User: The target is mouse B box and SPRY domain-containing protein (Bspry).

Target sequence: SPLLTQLWAASVLGSLSGVEEVLIDERTVSPLLHLSEDRRTLTFIAKKSKVCSDEPERFDHWPNALAATAFQTGLHAWIVNVKHSCAYKVGVASDQLPRKGSGNDCRLGHNAFSWVFSRYDQEFCFSHNGYHEPLPLLRCPAQLGMLLDLQAGELVFYEPASGTVLHIHRASFPQVLFPVFAVADQLISIVRGPLAT

Starting nanobody: EVQLVESGGGVVQPGGSLRLSCAASGFTFSSYAMYWYRQAAGIERELIASIYSGGSTNYVDSVKGRFTISRDNSENTMYLQMNSLRAEDTGLYYCASRDFYEGWTTEYDFDYWGQGTLVTVSS

Folding the sequences together gives this model.
């Protein structure tokens, strides 16, 4: 029920203490991206021929990266600062997401292994399995919160500053999901959790 | 055949201005994002500004407030207005077009670069 989901999301958002520390797995980072030393900021660098270790886990065409932490059960939340980018995707991906090649099987939202909220220019979209749902946002969010409830099979995208739910996706998710990221303009940053003390 | 041709580079004193142009052909210019990159000697190319078909623009912090990217879709031309130039702005300036990022209606994946136009800010 939409009302029950909204009440639950508001309860979780009110706590904010449940926001997890998510760090990017450097072994997965596309050569089109630079990863900060604290493993939270991905910067798009477009031309990549630098020394980048050849990892089986590394995306080699699309400017993608995965978090180091996988989620298998329970309720998880994380926030990404997206104010500096006009071209990004954020969401979750299965551990089976292929890493190599220019095909749709590695392109976030264009395959059965990835579920993403995306921005390109002034257009916002939720994408999974090649199905793209336009999201008619009137303003570009500065931060995006993700809330994943694996028991209920829900992935919620919300704006942390206002508590506004931007999109809810219901699905039978695979057993292992990673936060996933792509950026093709400037940078995005994972927000530190409130447990800084 | 896709072609991107930069022009407008030259020698200018610190504090001066230049306007770069990128003439495009061989694709539907109005449907694609366009980019300016610069490359100083011995350094990798860096993205400095982007302009999207829907009007969004973006800049790296080092040029924000000094450079303005624009496009004229009727002339298939992108521009970079560079004001308050500094010695560190010296370099080879490239225009680029890429479509490996998704508008959800886009079916092509390509990456094209111009040959570059040299900007020298005399020091």

Every structure and binding outcome here is computed rather than measured.

Numbering each chain sequentially, is the nanobody mutant Tyr35Ser+Phe100Ile expected to keep, gain or lose binding?

Model: It is predicted to keep about the same binding. Binder position 35, in CDR1, makes no lasting contact either way. In CDR3, Phe100 lies against target Trp62 and Pro63, whereas Ile100 meets target Tyr120 and adds a backbone hydrogen bond. The pose shifts and CDR2 loses hydrogen bonds to target Asp185 and His84, so gains and losses may cancel. The start remains the best design so far.

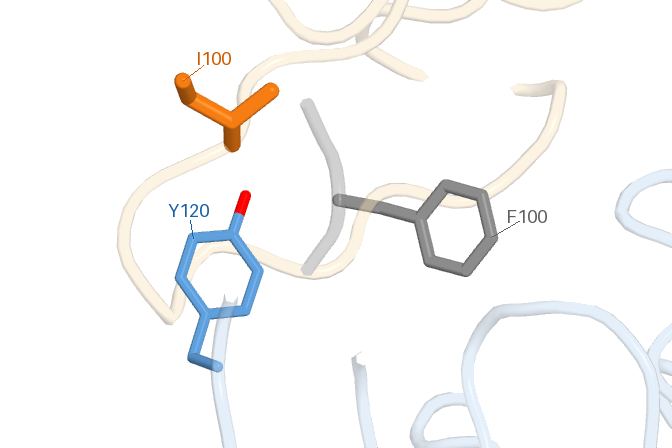
Phe100Ile beside target Tyr120, with the old binder overlaid on the new pose, the old side chain gray, the new one orange and the target blue. Each close-up shows one of several predicted models, with close polar atoms joined by dashes; only those that persist from model to model count as bonds in the text.

User: Where does Arg98Leu+Phe100Ile land relative to the best design so far?

Model: Above it in predicted binding. In CDR3, Leu98 keeps arginine's contact with target Phe44, while Ile100 touches target Phe44 and Pro63, leaving Trp62. Two aliphatic side chains plausibly suit this nonpolar patch, though neither edit can be credited alone. Both carry forward.

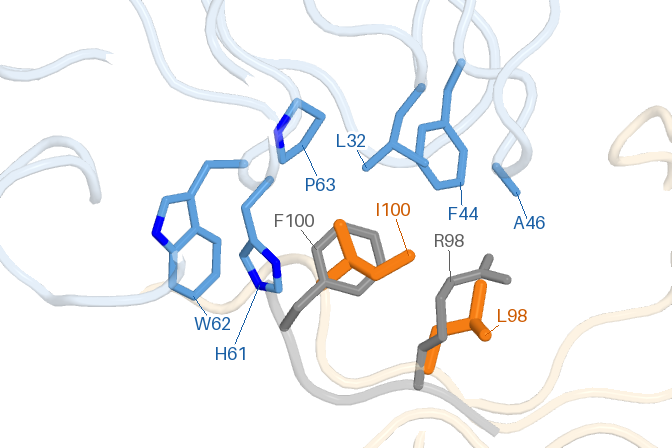
Arg98Leu+Phe100Ile near target Phe44, Trp62 and Pro63.

User: Is Glu102Trp a favourable edit?

Model: No, it is predicted to be unfavourable. Binder Glu102 only grazes target Arg107 and Tyr120, while tryptophan spreads across target Pro63, Ala87, Lys89, Tyr120 and their neighbours. However, binder Tyr101 loses target Ala87 and Lys89, and binder Ile100 loses target Phe44. The large ring may displace its own loop's contacts, and the edit is dropped.

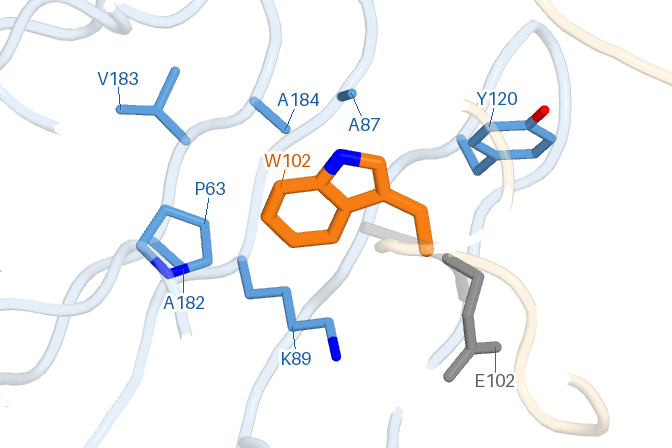
Glu102Trp among target Pro63, Ala87, Lys89 and Tyr120.

User: Should Leu98Arg+Glu102Arg keep, gain or lose binding?

Model: It is expected to lose binding. Binder Arg98 retains target Phe44 and hydrogen-bonds to the target's Ala46 backbone, while binder Arg102 forms a salt bridge with target Glu123. But the pose moves, and binder Ile100 and Tyr101 again lose those contacts. The new polar pairings apparently do not compensate, so neither edit stays.

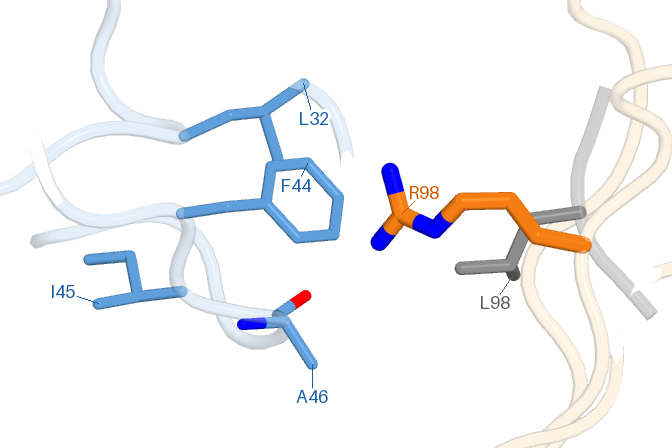
Leu98Arg near target Leu32, Phe44 and Ala46.

User: Where does Leu98Arg+Thr106Leu+Phe110Tyr land?

Model: Probably below the best design so far, by prediction. Among these CDR3 residues, Arg98 still meets target Phe44, Leu106 brushes target His61 where threonine had no steady partner, and position 110 stays out of contact. The pose shifts, with the same losses at binder Ile100 and Tyr101, which may outweigh the gains. The mutant is set aside.

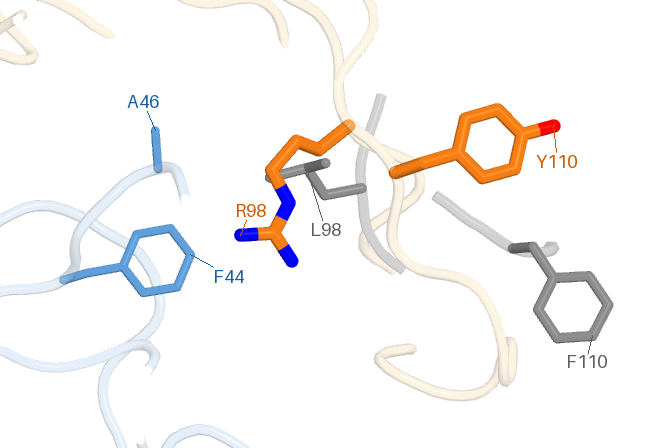
Leu98Arg and Phe110Tyr with target Phe44 and Ala46.

User: Is Leu98Arg+Thr106Tyr favourable for binding?

Model: No, it is predicted to be strongly unfavourable. Beforehand, binder Leu98 rests on target Phe44 and binder Thr106 has no stable contact. The mutant cannot be placed reliably on the target, so contacts cannot explain the drop. Neither edit is kept.

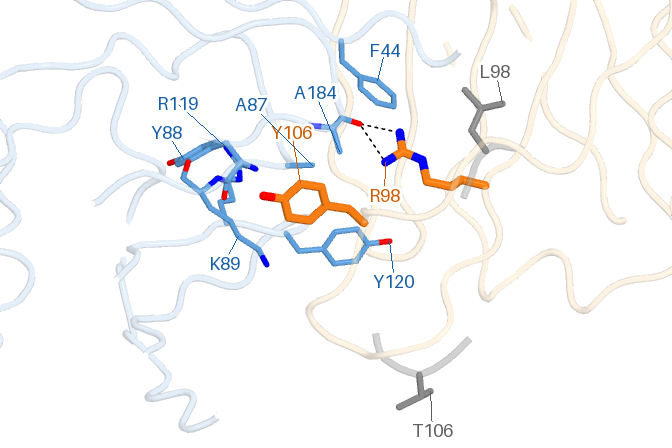
Leu98Arg+Thr106Tyr near target Phe44, Lys89 and Tyr120, with the old binder overlaid on the new pose.

User: Is Leu98Tyr expected to keep, gain or lose binding?

Model: A large gain is predicted. Yet binder Tyr98 only skims target Phe44, which leucine sat against. Framework Leu47 gains a backbone hydrogen bond with target Gln186, and binder Trp104 leaves target His132. This single edit isolates the benefit of tyrosine, although the contacts do not explain its size. The mutant becomes the best design so far.

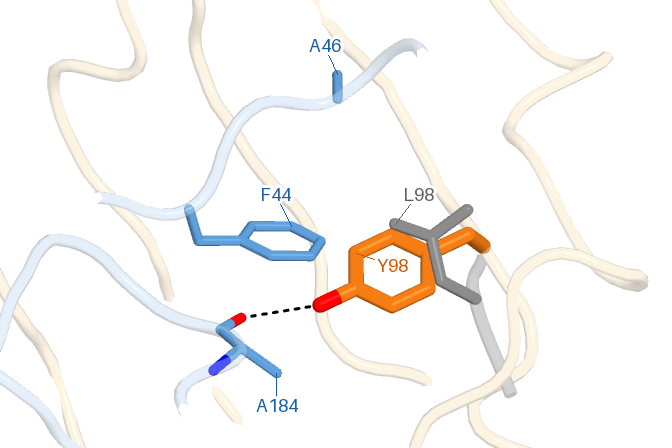
Leu98Tyr near target Phe44, Ala46 and Ala184.

User: Where does Tyr98Arg+Ile100Tyr land against that design?

Model: Far below it in predicted binding. Binder Arg98 contacts target Phe44 and hydrogen-bonds to the target's Ala184 backbone. Binder position 100, now against target Tyr120, keeps that partner as tyrosine. The bond between binder Leu47 and target Gln186 disappears, but these modest changes hardly explain such a fall. Both edits are dropped.

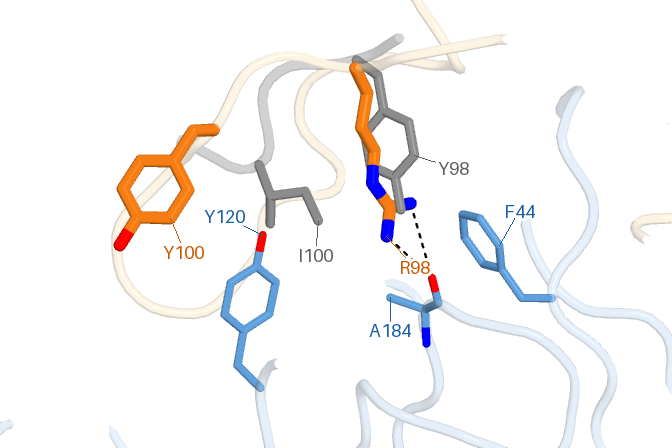
Tyr98Arg+Ile100Tyr with target Phe44, Tyr120 and Ala184.

User: Is Tyr98Arg+Glu102Lys a favourable change?

Model: No, predicted binding is much weaker. In the best design so far, binder Glu102 forms a salt bridge with target Arg107; lysine reverses the charge and makes only a backbone hydrogen bond there. Binder Arg98 meets target Phe44, while binder Leu47 and Ser56 lose hydrogen bonds to target Gln186 and Asp121, respectively. Charge repulsion may contribute, but it cannot be separated from the loss of Tyr98. Neither edit carries forward.

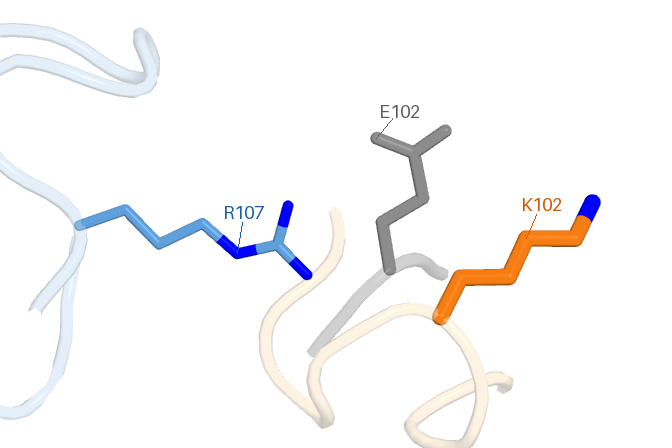
Glu102Lys beside target Arg107.

User: Should Tyr98Arg+Ile100Met keep, gain or lose binding?

Model: It is expected to lose a great deal. The edits replace the binder's light Tyr98 contact with target Phe44 and its branched Ile100 against target Tyr120, both with flexible side chains. No dependable pose emerges, so the structural cause is unknown, and the mutant is discarded.

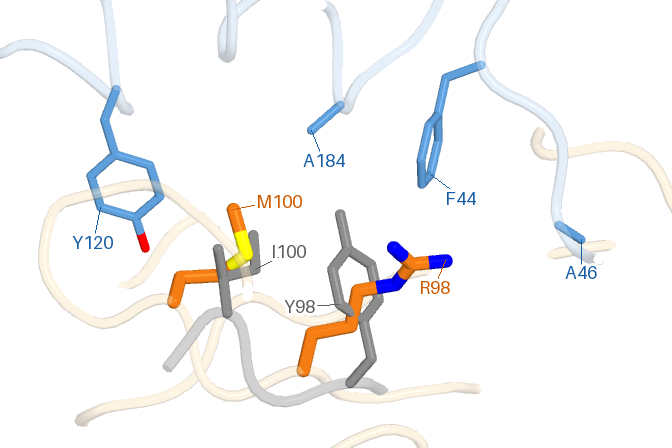
Tyr98Arg+Ile100Met near target Phe44, Ala46 and Tyr120.

User: Where does Tyr98Arg+Glu107Pro land?

Model: Far below the best design so far, as modelled. Binder Glu107 lies against target His61 before the edit. Proline could restrict the CDR3 backbone, but the mutant's placement is uncertain and Tyr98 is removed too, so proline cannot be singled out. Neither edit stays.

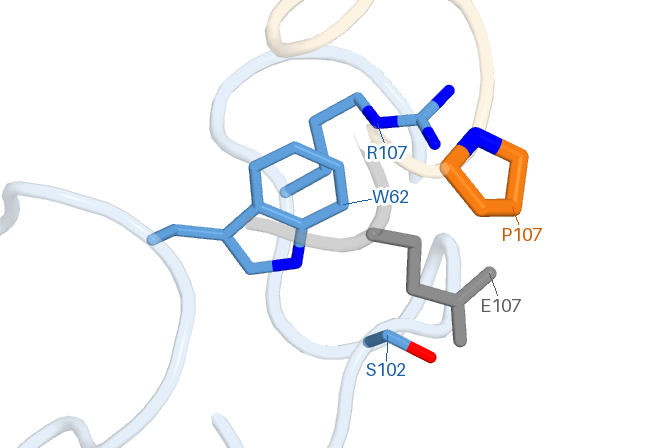
Glu107Pro near target Trp62, Ser102 and Arg107, with the old binder overlaid on the new pose.

User: Is Tyr98Arg+Tyr101Asp+Glu102Ser favourable?

Model: No, the prediction is strongly unfavourable. Besides Tyr98, the binder gives up Tyr101, which grazes target Arg107, and Glu102, which pairs with that arginine's charge. Losing the salt bridge may matter, but there is no trustworthy pose to show what replaces it. The best design so far is unchanged.

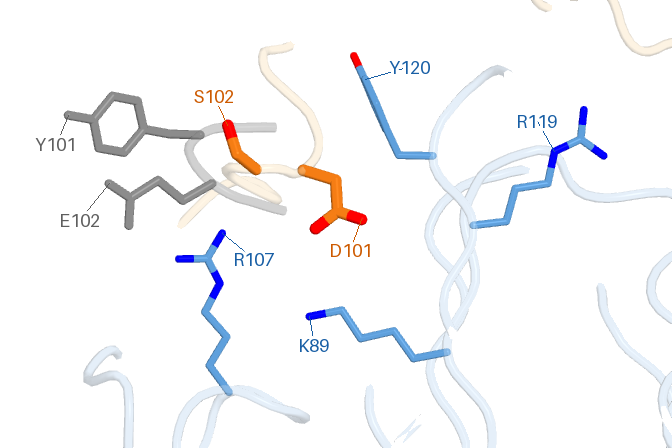
Tyr101Asp and Glu102Ser near target Lys89, Arg107 and Tyr120, with the old binder overlaid on the new pose.

User: Is Thr105Asp+Thr106Trp+Glu107Thr expected to keep, gain or lose binding?

Model: It is predicted to gain binding. The old CDR3 residues lie along target Leu32, His61 and Trp62. In the shifted pose, binder Asp105 forms salt bridges with target Lys89 and Arg107 and a hydrogen bond with target His110. Binder Trp106 nestles among target Pro63, Lys89, Tyr120, Ala182 and Ala184, while binder Thr107 makes only glancing contact.

An acid facing basic residues and a broad ring covering a largely nonpolar surface plausibly explain the gain, though no edit is isolated. Binder Trp102 reached much the same surface and fared worse, so the ring's place in the loop may matter. All three edits carry forward.

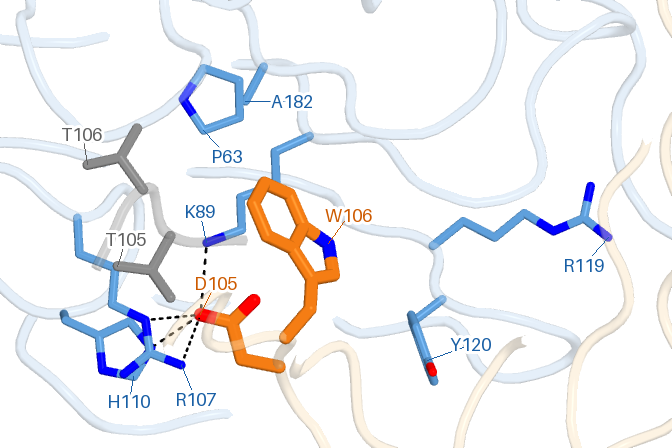
Thr105Asp and Thr106Trp among target Pro63, Lys89, Arg107, His110 and Tyr120, with the old binder overlaid on the new pose.

User: Where does Ser97Arg+Tyr98Arg+Trp104His land?

Model: About level with the best design so far in predicted binding. Binder position 97 has no steady partner either way. Binder Arg98 trades tyrosine's contacts with target Phe44 and Ala46 for target Ala184. Binder His104 covers less than tryptophan but keeps target Cys125 and hydrogen-bonds to target Glu123, as binder Tyr101 now does. New polar bonds may offset the lost packing. The edits are not adopted.

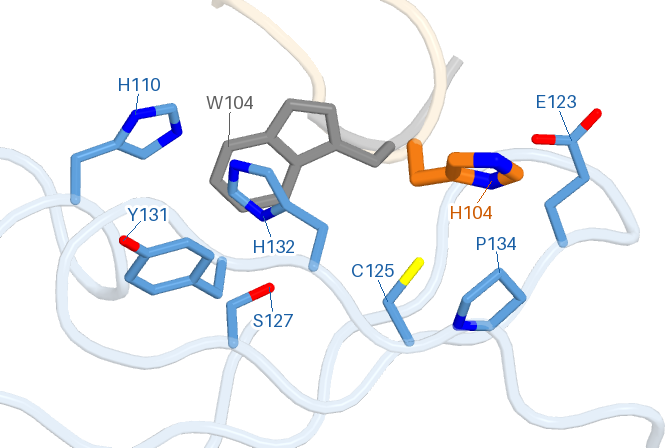
Trp104His near target His110, Glu123, Cys125 and His132.

User: Which design is best overall, and what does this target want from a binder?

Model: The best carries Arg98Tyr+Phe100Ile+Thr105Asp+Thr106Trp+Glu107Thr and is predicted to bind far better than the start.

Its sequence: EVQLVESGGGVVQPGGSLRLSCAASGFTFSSYAMYWYRQAAGIERELIASIYSGGSTNYVDSVKGRFTISRDNSENTMYLQMNSLRAEDTGLYYCASYDIYEGWDWTYDFDYWGQGTLVTVSS

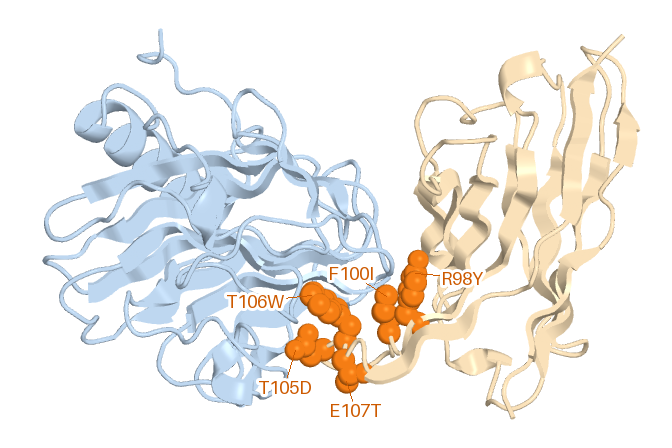
The whole final complex, with the target pale blue, the binder pale orange and the side chains that differ from the start as orange spheres.

In the modelled interface, CDR2 supplies small polar residues, Ser50, Ser56 and Asn58, plus Gly54 and aromatic Tyr52, around target Cys86, Asp121 and Asp185. Framework Tyr37, Leu47 and Trp113 meet target Ala46, Gln186 and Lys47, respectively. These positions are unedited, so their preferences are untested.

In CDR3, the predictions favour tyrosine at 98, beside target Phe44 and Ala46. As a group with Thr107, they favour an acid at 105 facing target Lys89 and Arg107, and a large aromatic at 106 against target Pro63 and Tyr120. Binder Trp104 covers target Cys125 and His132 but appears replaceable in combination, and binder Tyr108 rests on target Leu32 and Phe44.

The predictions disfavour tryptophan at binder position 102, and the mutants with a positive charge there. Mutants restoring the binder's Arg98 usually fare worse too, although they always carry other edits and one comes out level, so that caution depends on the surrounding loop.